# A helical minibinder against a sigma-70 region 4 domain protein

The surface this binder covers is mostly helical, with stretches of alanine, leucine, valine and aromatic side chains interrupted by polar and charged groups. It belongs to an RNA polymerase sigma-70 region 4 domain-containing protein, and the 66-residue minibinder lays two helices across it.

Target sequence: MRERQAAQQARRAREFQAFVAGAAGRLLHAATLLTGERPGADPRARALLTAALAATYASWDRLRGEDPYDRARTVLVVRYARGAWRWPRRRRGGGGPLSRLSPQERLVLVLRLYEGVAEEQTAALLGLPPERVRTLCARAVAVVLHPPRGPAPFSAAPPVPPVPPGALGKAAS

Starting binder: SSDADEEGLSPFERFANRALNRALDEYDRRYGLAEFLAARQRRFERRFRRYLNRELGGDLPVPDAD

The two are predicted to dock like this:
Amino acid sequence: MRERQAAQQARRAREFQAFVAGAAGRLLHAATLLTGERPGADPRARALLTAALAATYASWDRLRGEDPYDRARTVLVVRYARGAWRWPRRRRGGGGPLSRLSPQERLVLVLRLYEGVAEEQTAALLGLPPERVRTLCARAVAVVLHPPRGPAPFSAAPPVPPVPPGALGKAAS
Amino acid sequence: SSDADEEGLSPFERFANRALNRALDEYDRRYGLAEFLAARQRRFERRFRRYLNRELGGDLPVPDAD
Repeated sequence: MRERQAAQQARRAREFQAFVAGAAGRLLHAATLLTGERPGADPRARALLTAALAATYASWDRLRGEDPYDRARTVLVVRYARGAWRWPRRRRGGGGPLSRLSPQERLVLVLRLYEGVAEEQTAALLGLPPERVRTLCARAVAVVLHPPRGPAPFSAAPPVPPVPPGALGKAAS
Repeated sequence: SSDADEEGLSPFERFANRALNRALDEYDRRYGLAEFLAARQRRFERRFRRYLNRELGGDLPVPDAD
């Protein structure tokens, strides 16, 4: 009775530790791309990843055939999406290649291009239409490769939608 | 985040944090964590440029086509 339960707990712990050993580096880097922190100075990314790994461990025996990497990535992404703006903003620090992107653009770019998640799977994970994922990804790519240098030329900034004065702040997506 | 939640780690969070720190220390010892992350950054940048070229019709140089 107690011997069987202790053996099951020990096996669970070993399996999780082996999983973390193989997954931590990739997931940590994904987290730092999202938070904009520098490698080695990344407490927010580590906190996000710790929470994601903890949730994965808490449900370990219920994963069945689910890849624990996919579960941990999902929790990490969801926690980032829910909490991204609660950290005190530091100025112009952090740098990363994604620093000029919105949180949603970072999520799409990291899932699509860093993690290699298919467009449809990315859409399902984020609760977005696949067309929106494609548009966000294209826009994020353009921002990273061609940063704005100053006021946009007339031809580069035609008003995409005709919007009423208040609608721009209300149309979140 | 809730500051109160971040101040108190659950038993699962403490265990996960120790597992994470162990894994990162092992990466640092074997490869250098900074070098490991730099390699992943380069791989990301290649996928990034290939996506633009393939999916959006760009013609950007792809650094270090490995």

Every structure and effect described here comes from computational prediction rather than measurement. Each round mutates the template, the best design so far, and is compared with it.

## 1. F15K

Binder Phe15, in helix 1, rests against target Ala13, Phe16, Gln17 and Tyr57. With F15K, the binder is predicted to hold the target more loosely. Lysine keeps only Tyr57, probably because a thin, charged chain covers this patch poorly compared with a ring. The starting design remains the template.

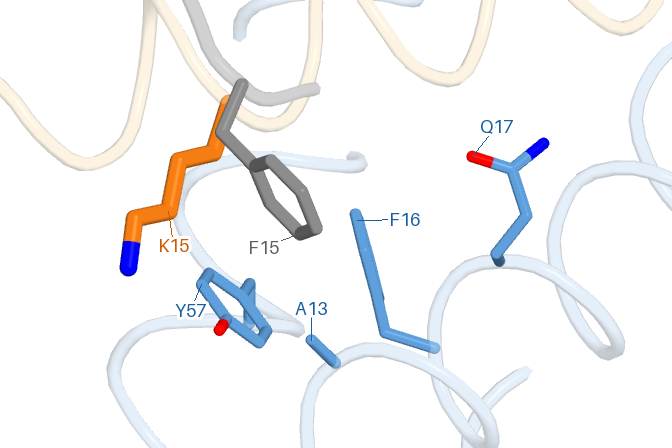
F15K beside target Ala13, Phe16, Gln17 and Tyr57, with the old side chain gray, the new one orange and target residues blue. Here and below, any dashes link polar atoms that lie close in one sampled model; the text goes by what most predictions agree on, which may be fewer bonds.

## 2. L52Y

In helix 2, binder Leu52 touches target Val141 and Leu145. The computed binding call for L52Y is a gain. Tyrosine retains both and reaches target Val160, suggesting that the ring covers more nonpolar surface. This variant becomes the template.

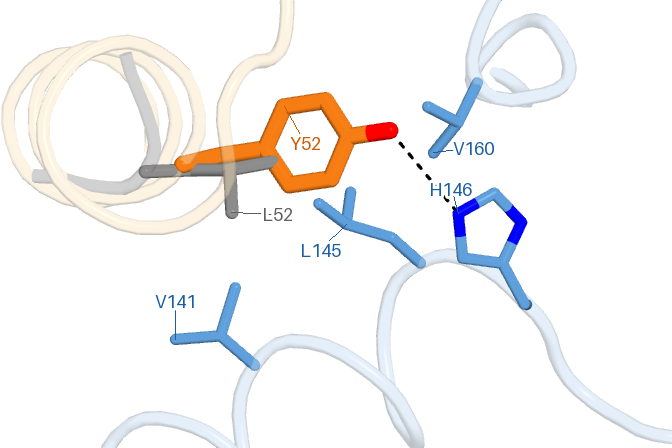
L52Y with target Val141, Leu145, His146 and Val160.

## 3. A23I and Y52L

Binder Ala23 faces target Val20 and Ala21, while binder Tyr52 meets target Val141, Leu145 and Val160. The modelled interaction of the A23I/Y52L variant loses a great deal of strength, so the template stands. Ile23 keeps the same neighbors, Leu52 touches target Val144 and Leu145, and the binder shifts position. Undoing the previous gain probably contributes, and isoleucine may also crowd helix 1.

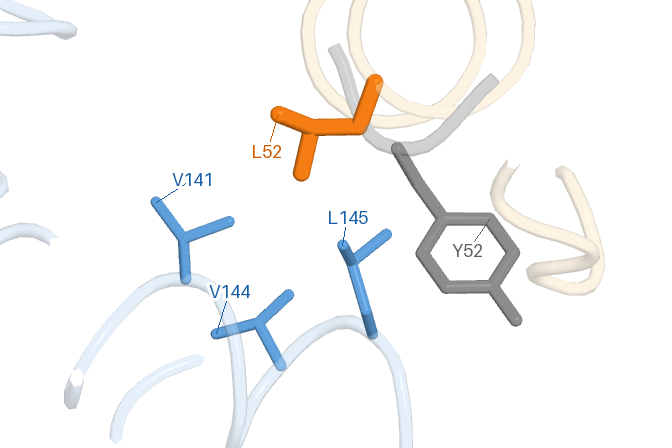
Y52L with target Val141, Val144 and Leu145, the old binder overlaid on the new pose.

## 4. R49L

Here R49L changes a helix 2 arginine that has no lasting contact with the target. Predicted binding is essentially unaffected. Leucine finds no stable partner either, which likely explains why removing the charge matters little. Arg49 stays.

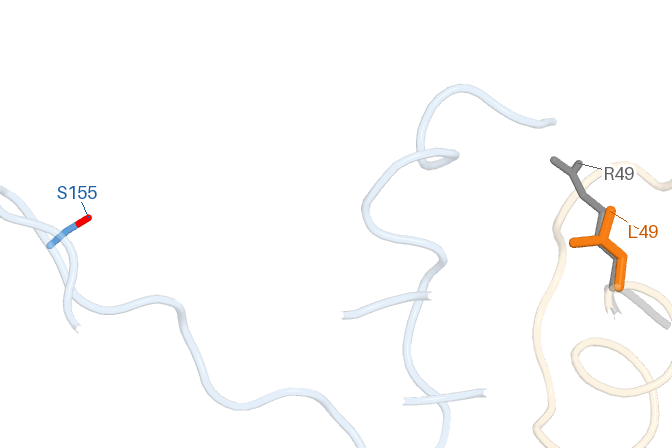
R49L with target Ser155.

## 5. F12I and F48I

Binder Phe12, in helix 1, lies on target Tyr57 and Ala58. Binder Phe48, in helix 2, meets target Leu109, Val141, Val144, Leu145 and Phe154. Variant F12I/F48I behaves as an improved binder in the prediction and becomes the template.

Ile12 keeps its partners, while Ile48 retains Leu109, Val141 and Leu145. The smaller, branched side chains may fit more comfortably, but the contacts do not explain the gain, and neither mutation can be credited alone.

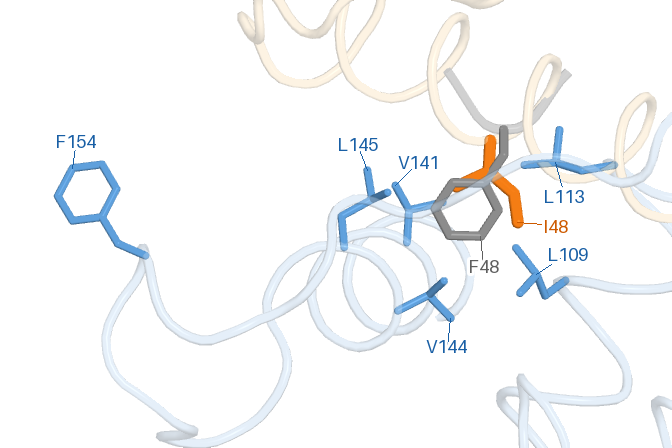
F48I among target Leu109, Leu113, Val141, Val144, Leu145 and Phe154.

## 6. E13A

Binder Glu13 leans on target Ala54 from helix 1. With E13A, the design is expected to bind much like the template. Alanine only grazes target Thr50 and Ala54, so the glutamate's contact seems to add little. The mutation is not kept.

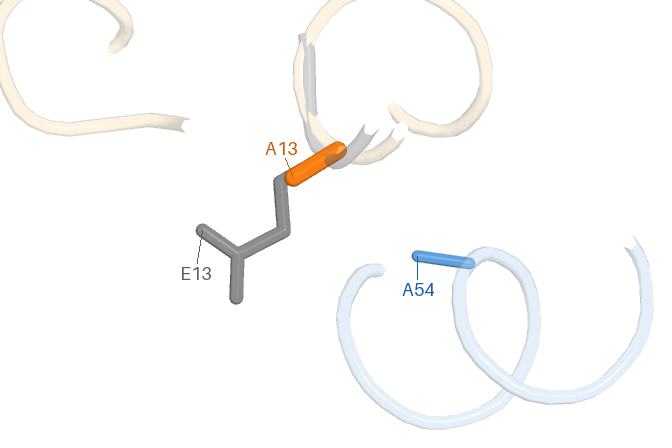
E13A beside target Ala54.

## 7. R42A

Binder Arg42 sits in helix 2 without a consistent target partner. The predicted binding call for R42A is no change. Alanine also stays clear, suggesting a position outside the working interface. The template retains arginine.

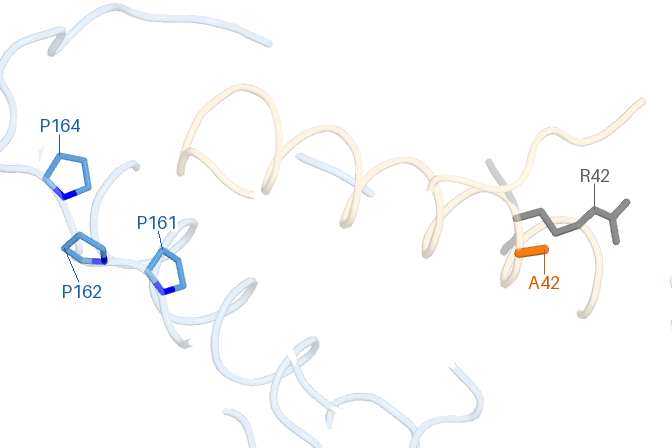
R42A with target Pro161, Pro162 and Pro164.

## 8. A16Y

Binder Ala16, in helix 1, nestles among target Phe16, Leu53 and Ala54. The computed interaction of the A16Y variant is far weaker than the template's. Tyrosine touches only Ala54, and binder Ile12 and Glu13 lose their target contacts. The ring is probably too large for this space and lifts the neighboring helical turn away. Ala16 stays.

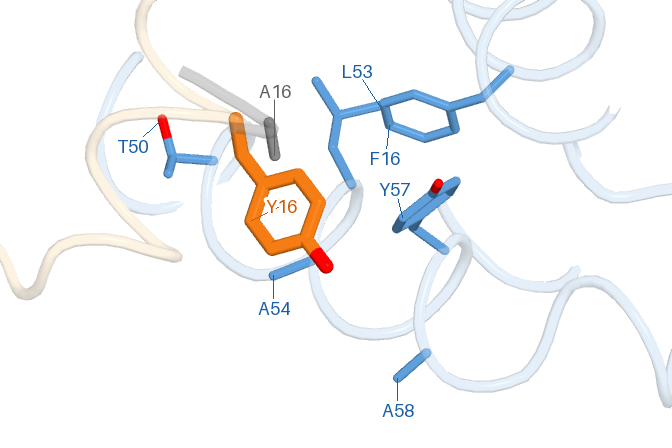
A16Y with target Phe16, Thr50, Leu53, Ala54, Tyr57 and Ala58.

## 9. A19L

Here A19L enlarges a helix 1 residue that contacts target Phe16 and Val20. Modelled binding is about the same. Leucine touches target Phe16 and Gln17, while binder Phe15 lets go of target Ala13 and Gln17, so the added bulk may simply trade some contacts for others. The template is unchanged.

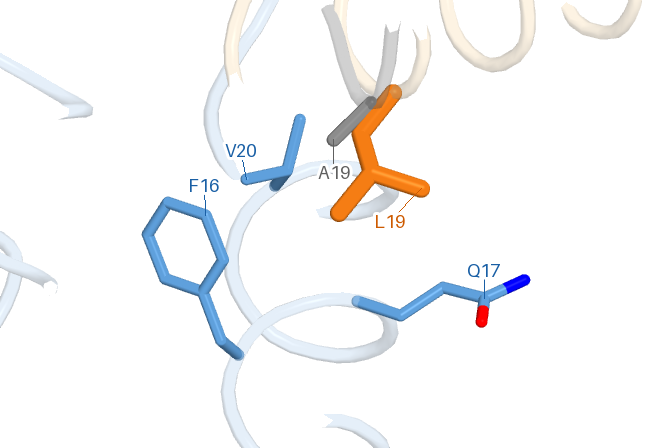
A19L beside target Phe16, Gln17 and Val20.

## 10. R47N

From helix 2, binder Arg47 hydrogen-bonds to the backbone of target Leu113 and Tyr114. Variant R47N is predicted to behave as the template's equal. Asparagine keeps the bond to Leu113 and also presses against that residue, perhaps compensating for its shorter reach. It is not carried forward.

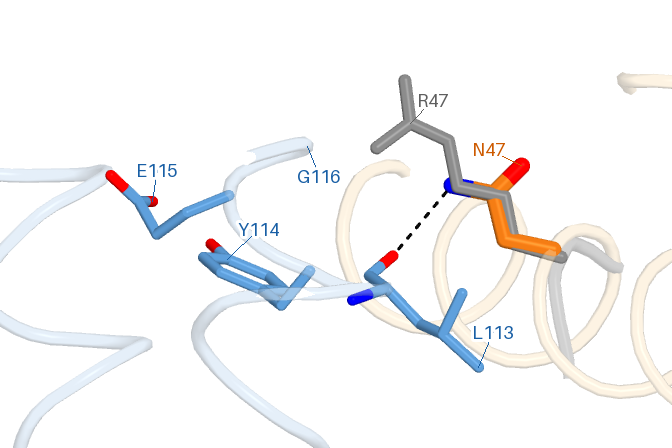
R47N with target Leu113, Tyr114, Glu115 and Gly116.

## 11. L37I and R40K

In helix 2, binder Leu37 touches target His29. Binder Arg40 lies against target Tyr114, with which it forms a hydrogen bond, and against the similarly charged target Arg26. With L37I and R40K, computed binding is about as tight as before.

Ile37 adds target Pro39, while Lys40 still touches Tyr114 but loses the hydrogen bond and leaves a positive charge near Arg26. Small gains and losses may cancel. Neither mutation is kept.

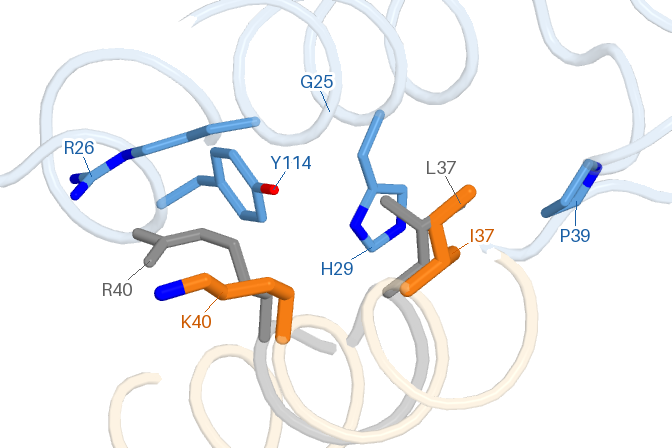
R40K and L37I with target Gly25, Arg26, His29, Pro39 and Tyr114.

## 12. A16V and L37M

Binder Ala16 contacts target Phe16, Leu53 and Ala54, and binder Leu37 contacts target His29. The modelled binding call for A16V with L37M is no change, and the template stands.

Val16 adds target Thr50 and Tyr57, and Met37 adds target Gly25, Leu28 and Pro39. However, binder Ala19 parts from target Val20, and binder Leu20 from target Leu53. Valine apparently fits where tyrosine did not, though at some cost to nearby packing.

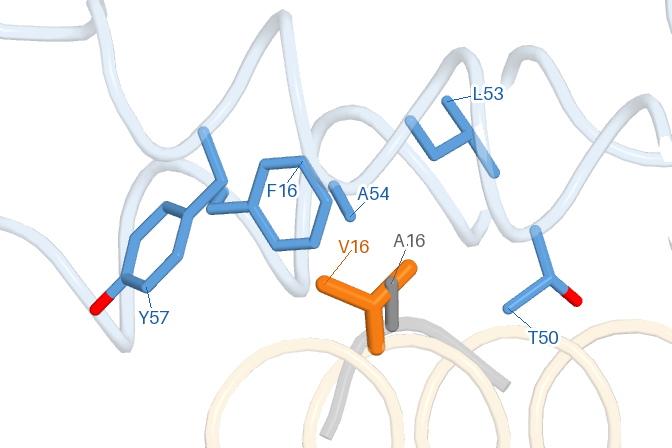
A16V among target Phe16, Thr50, Leu53, Ala54 and Tyr57.

## 13. N17Q and R47M

Binder Asn17, in helix 1, hydrogen-bonds to target Thr50, as binder Arg47 does to the target backbone at Leu113 and Tyr114. The predicted interaction of the N17Q/R47M variant keeps the template's strength. Gln17 merely brushes Thr50, and Met47 hardly reaches Leu113. The lost bonds may be worth little because water can satisfy the same groups. Both original residues stay.

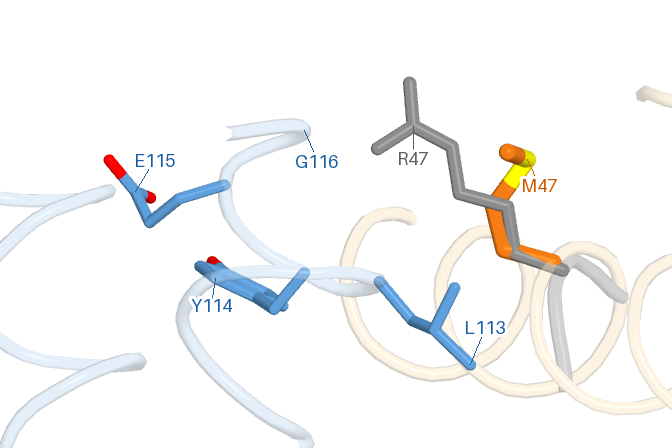
R47M with target Leu113, Tyr114, Glu115 and Gly116.

## 14. A16W and E35F

Here A16W replaces the alanine facing target Phe16, Leu53 and Ala54, and E35F replaces a helix 2 glutamate with no regular target contact. Predicted binding is greatly diminished, and the pair is dropped.

Trp16 keeps target Phe16 but exchanges the others for Gln17, Val20 and Tyr57, while binder Ile12, Glu13 and Phe15 all lose some packing. Binder Phe35 finds no partner. Crowding at position 16 is the likelier cause, as in round 8, although tryptophan is not tested alone.

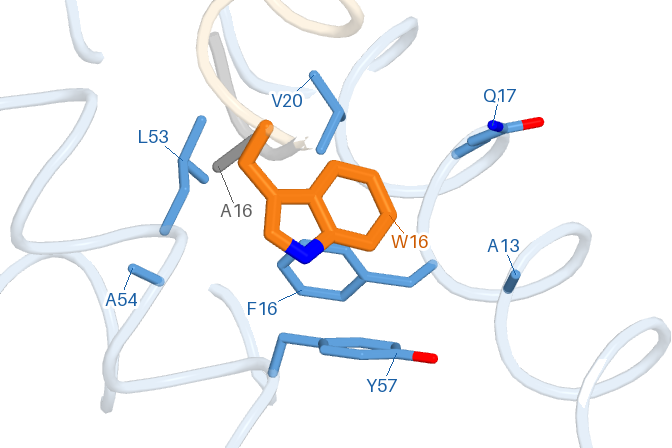
A16W with target Ala13, Phe16, Gln17, Val20, Leu53, Ala54 and Tyr57.

## 15. I12E

Binder Ile12 rests on target Tyr57 and Ala58. Variant I12E is modelled as equivalent to the template. Glutamate keeps both contacts, plausibly through its carbon chain while the charge remains in water. Isoleucine is retained.

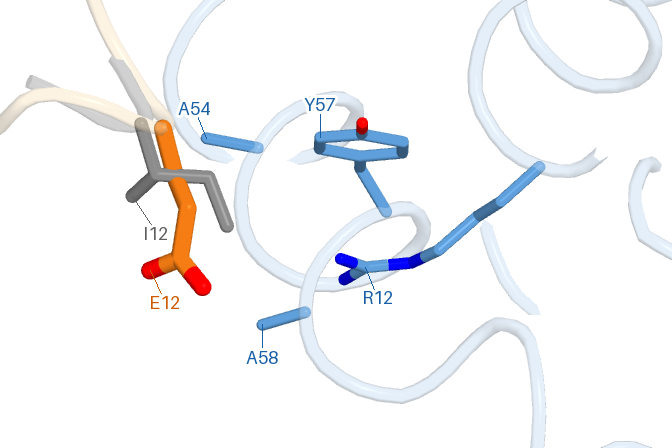
I12E with target Arg12, Ala54, Tyr57 and Ala58.

## 16. I12W and R49M

Binder Ile12 touches target Tyr57 and Ala58, while binder Arg49 just skims target Leu145. With I12W and R49M, expected binding matches the template's. Trp12 keeps the same partners and Met49 reaches target Phe154. Both positions may lie at the rim, where extra nonpolar bulk adds little. Neither mutation is adopted.

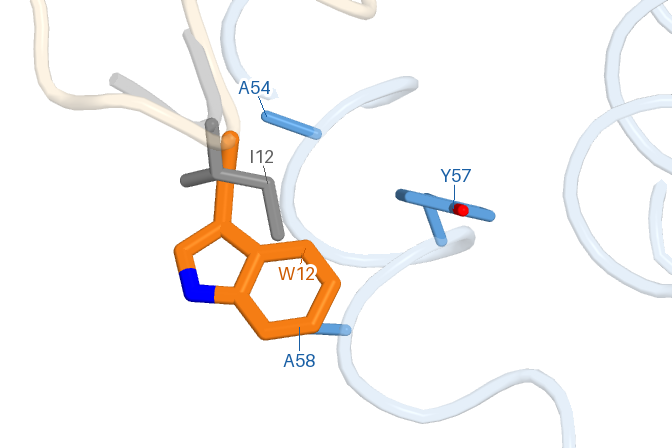
I12W beside target Ala54, Tyr57 and Ala58.

## 17. E35N

Binder Glu35 makes no sustained contact with the target. The computed binding call for E35N is no change. Asparagine makes none either, so this charge appears dispensable. The template keeps glutamate.

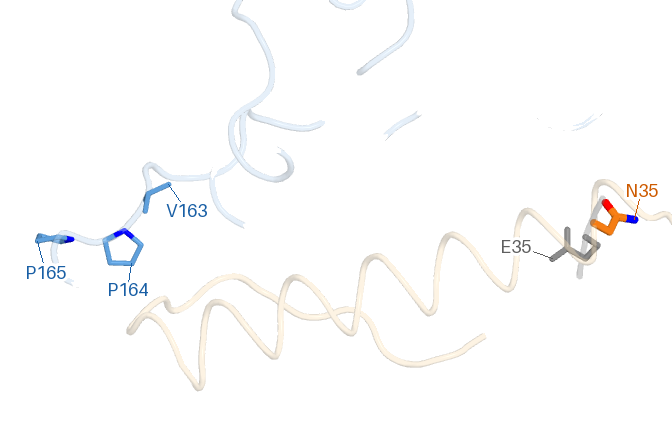
E35N with target Val163, Pro164 and Pro165.

## The best design and what the target favors

The best design is the round 5 variant, carrying F12I, F48I and L52Y. It is predicted to bind far better than the start, with a confidently modelled interface.

Final binder: SSDADEEGLSPIERFANRALNRALDEYDRRYGLAEFLAARQRRFERRIRRYYNRELGGDLPVPDAD

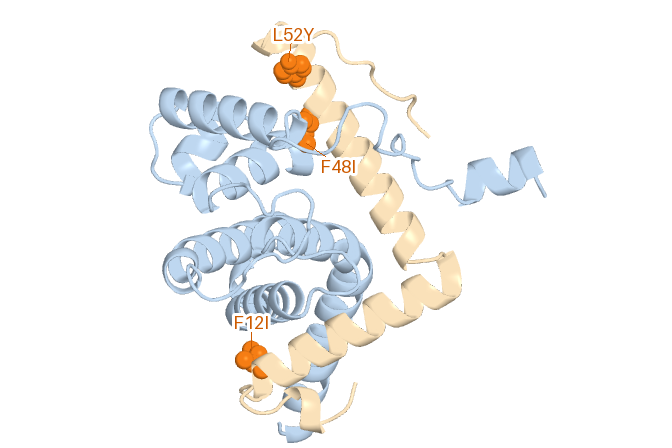
The final complex, with the target pale blue, the binder pale orange and the side chains changed by F12I, F48I and L52Y as orange spheres.

On binder helix 1, the predictions favor phenylalanine over lysine at position 15, against target Phe16 and Tyr57. Position 16 calls for a small side chain: alanine fits, valine is tolerated alongside L37M, and large rings are best avoided. Alanine is also the safer choice at 23, whereas position 12 accepts branched, acidic or aromatic residues.

On helix 2, they favor tyrosine at 52, which in the final model covers target Val141 and Leu145 and hydrogen-bonds to target His146. Isoleucine at 48 is favored together with isoleucine at 12. Binder Leu20, Leu24, Phe44 and Tyr51 supply further nonpolar packing across the two helices, though no round tests them.

Changes to binder residues 35, 42 and 49, or to the hydrogen bonds at 17 and 47, make little predicted difference. Overall, the predictions favor nonpolar and aromatic side chains sized to let both helices sit close to the target.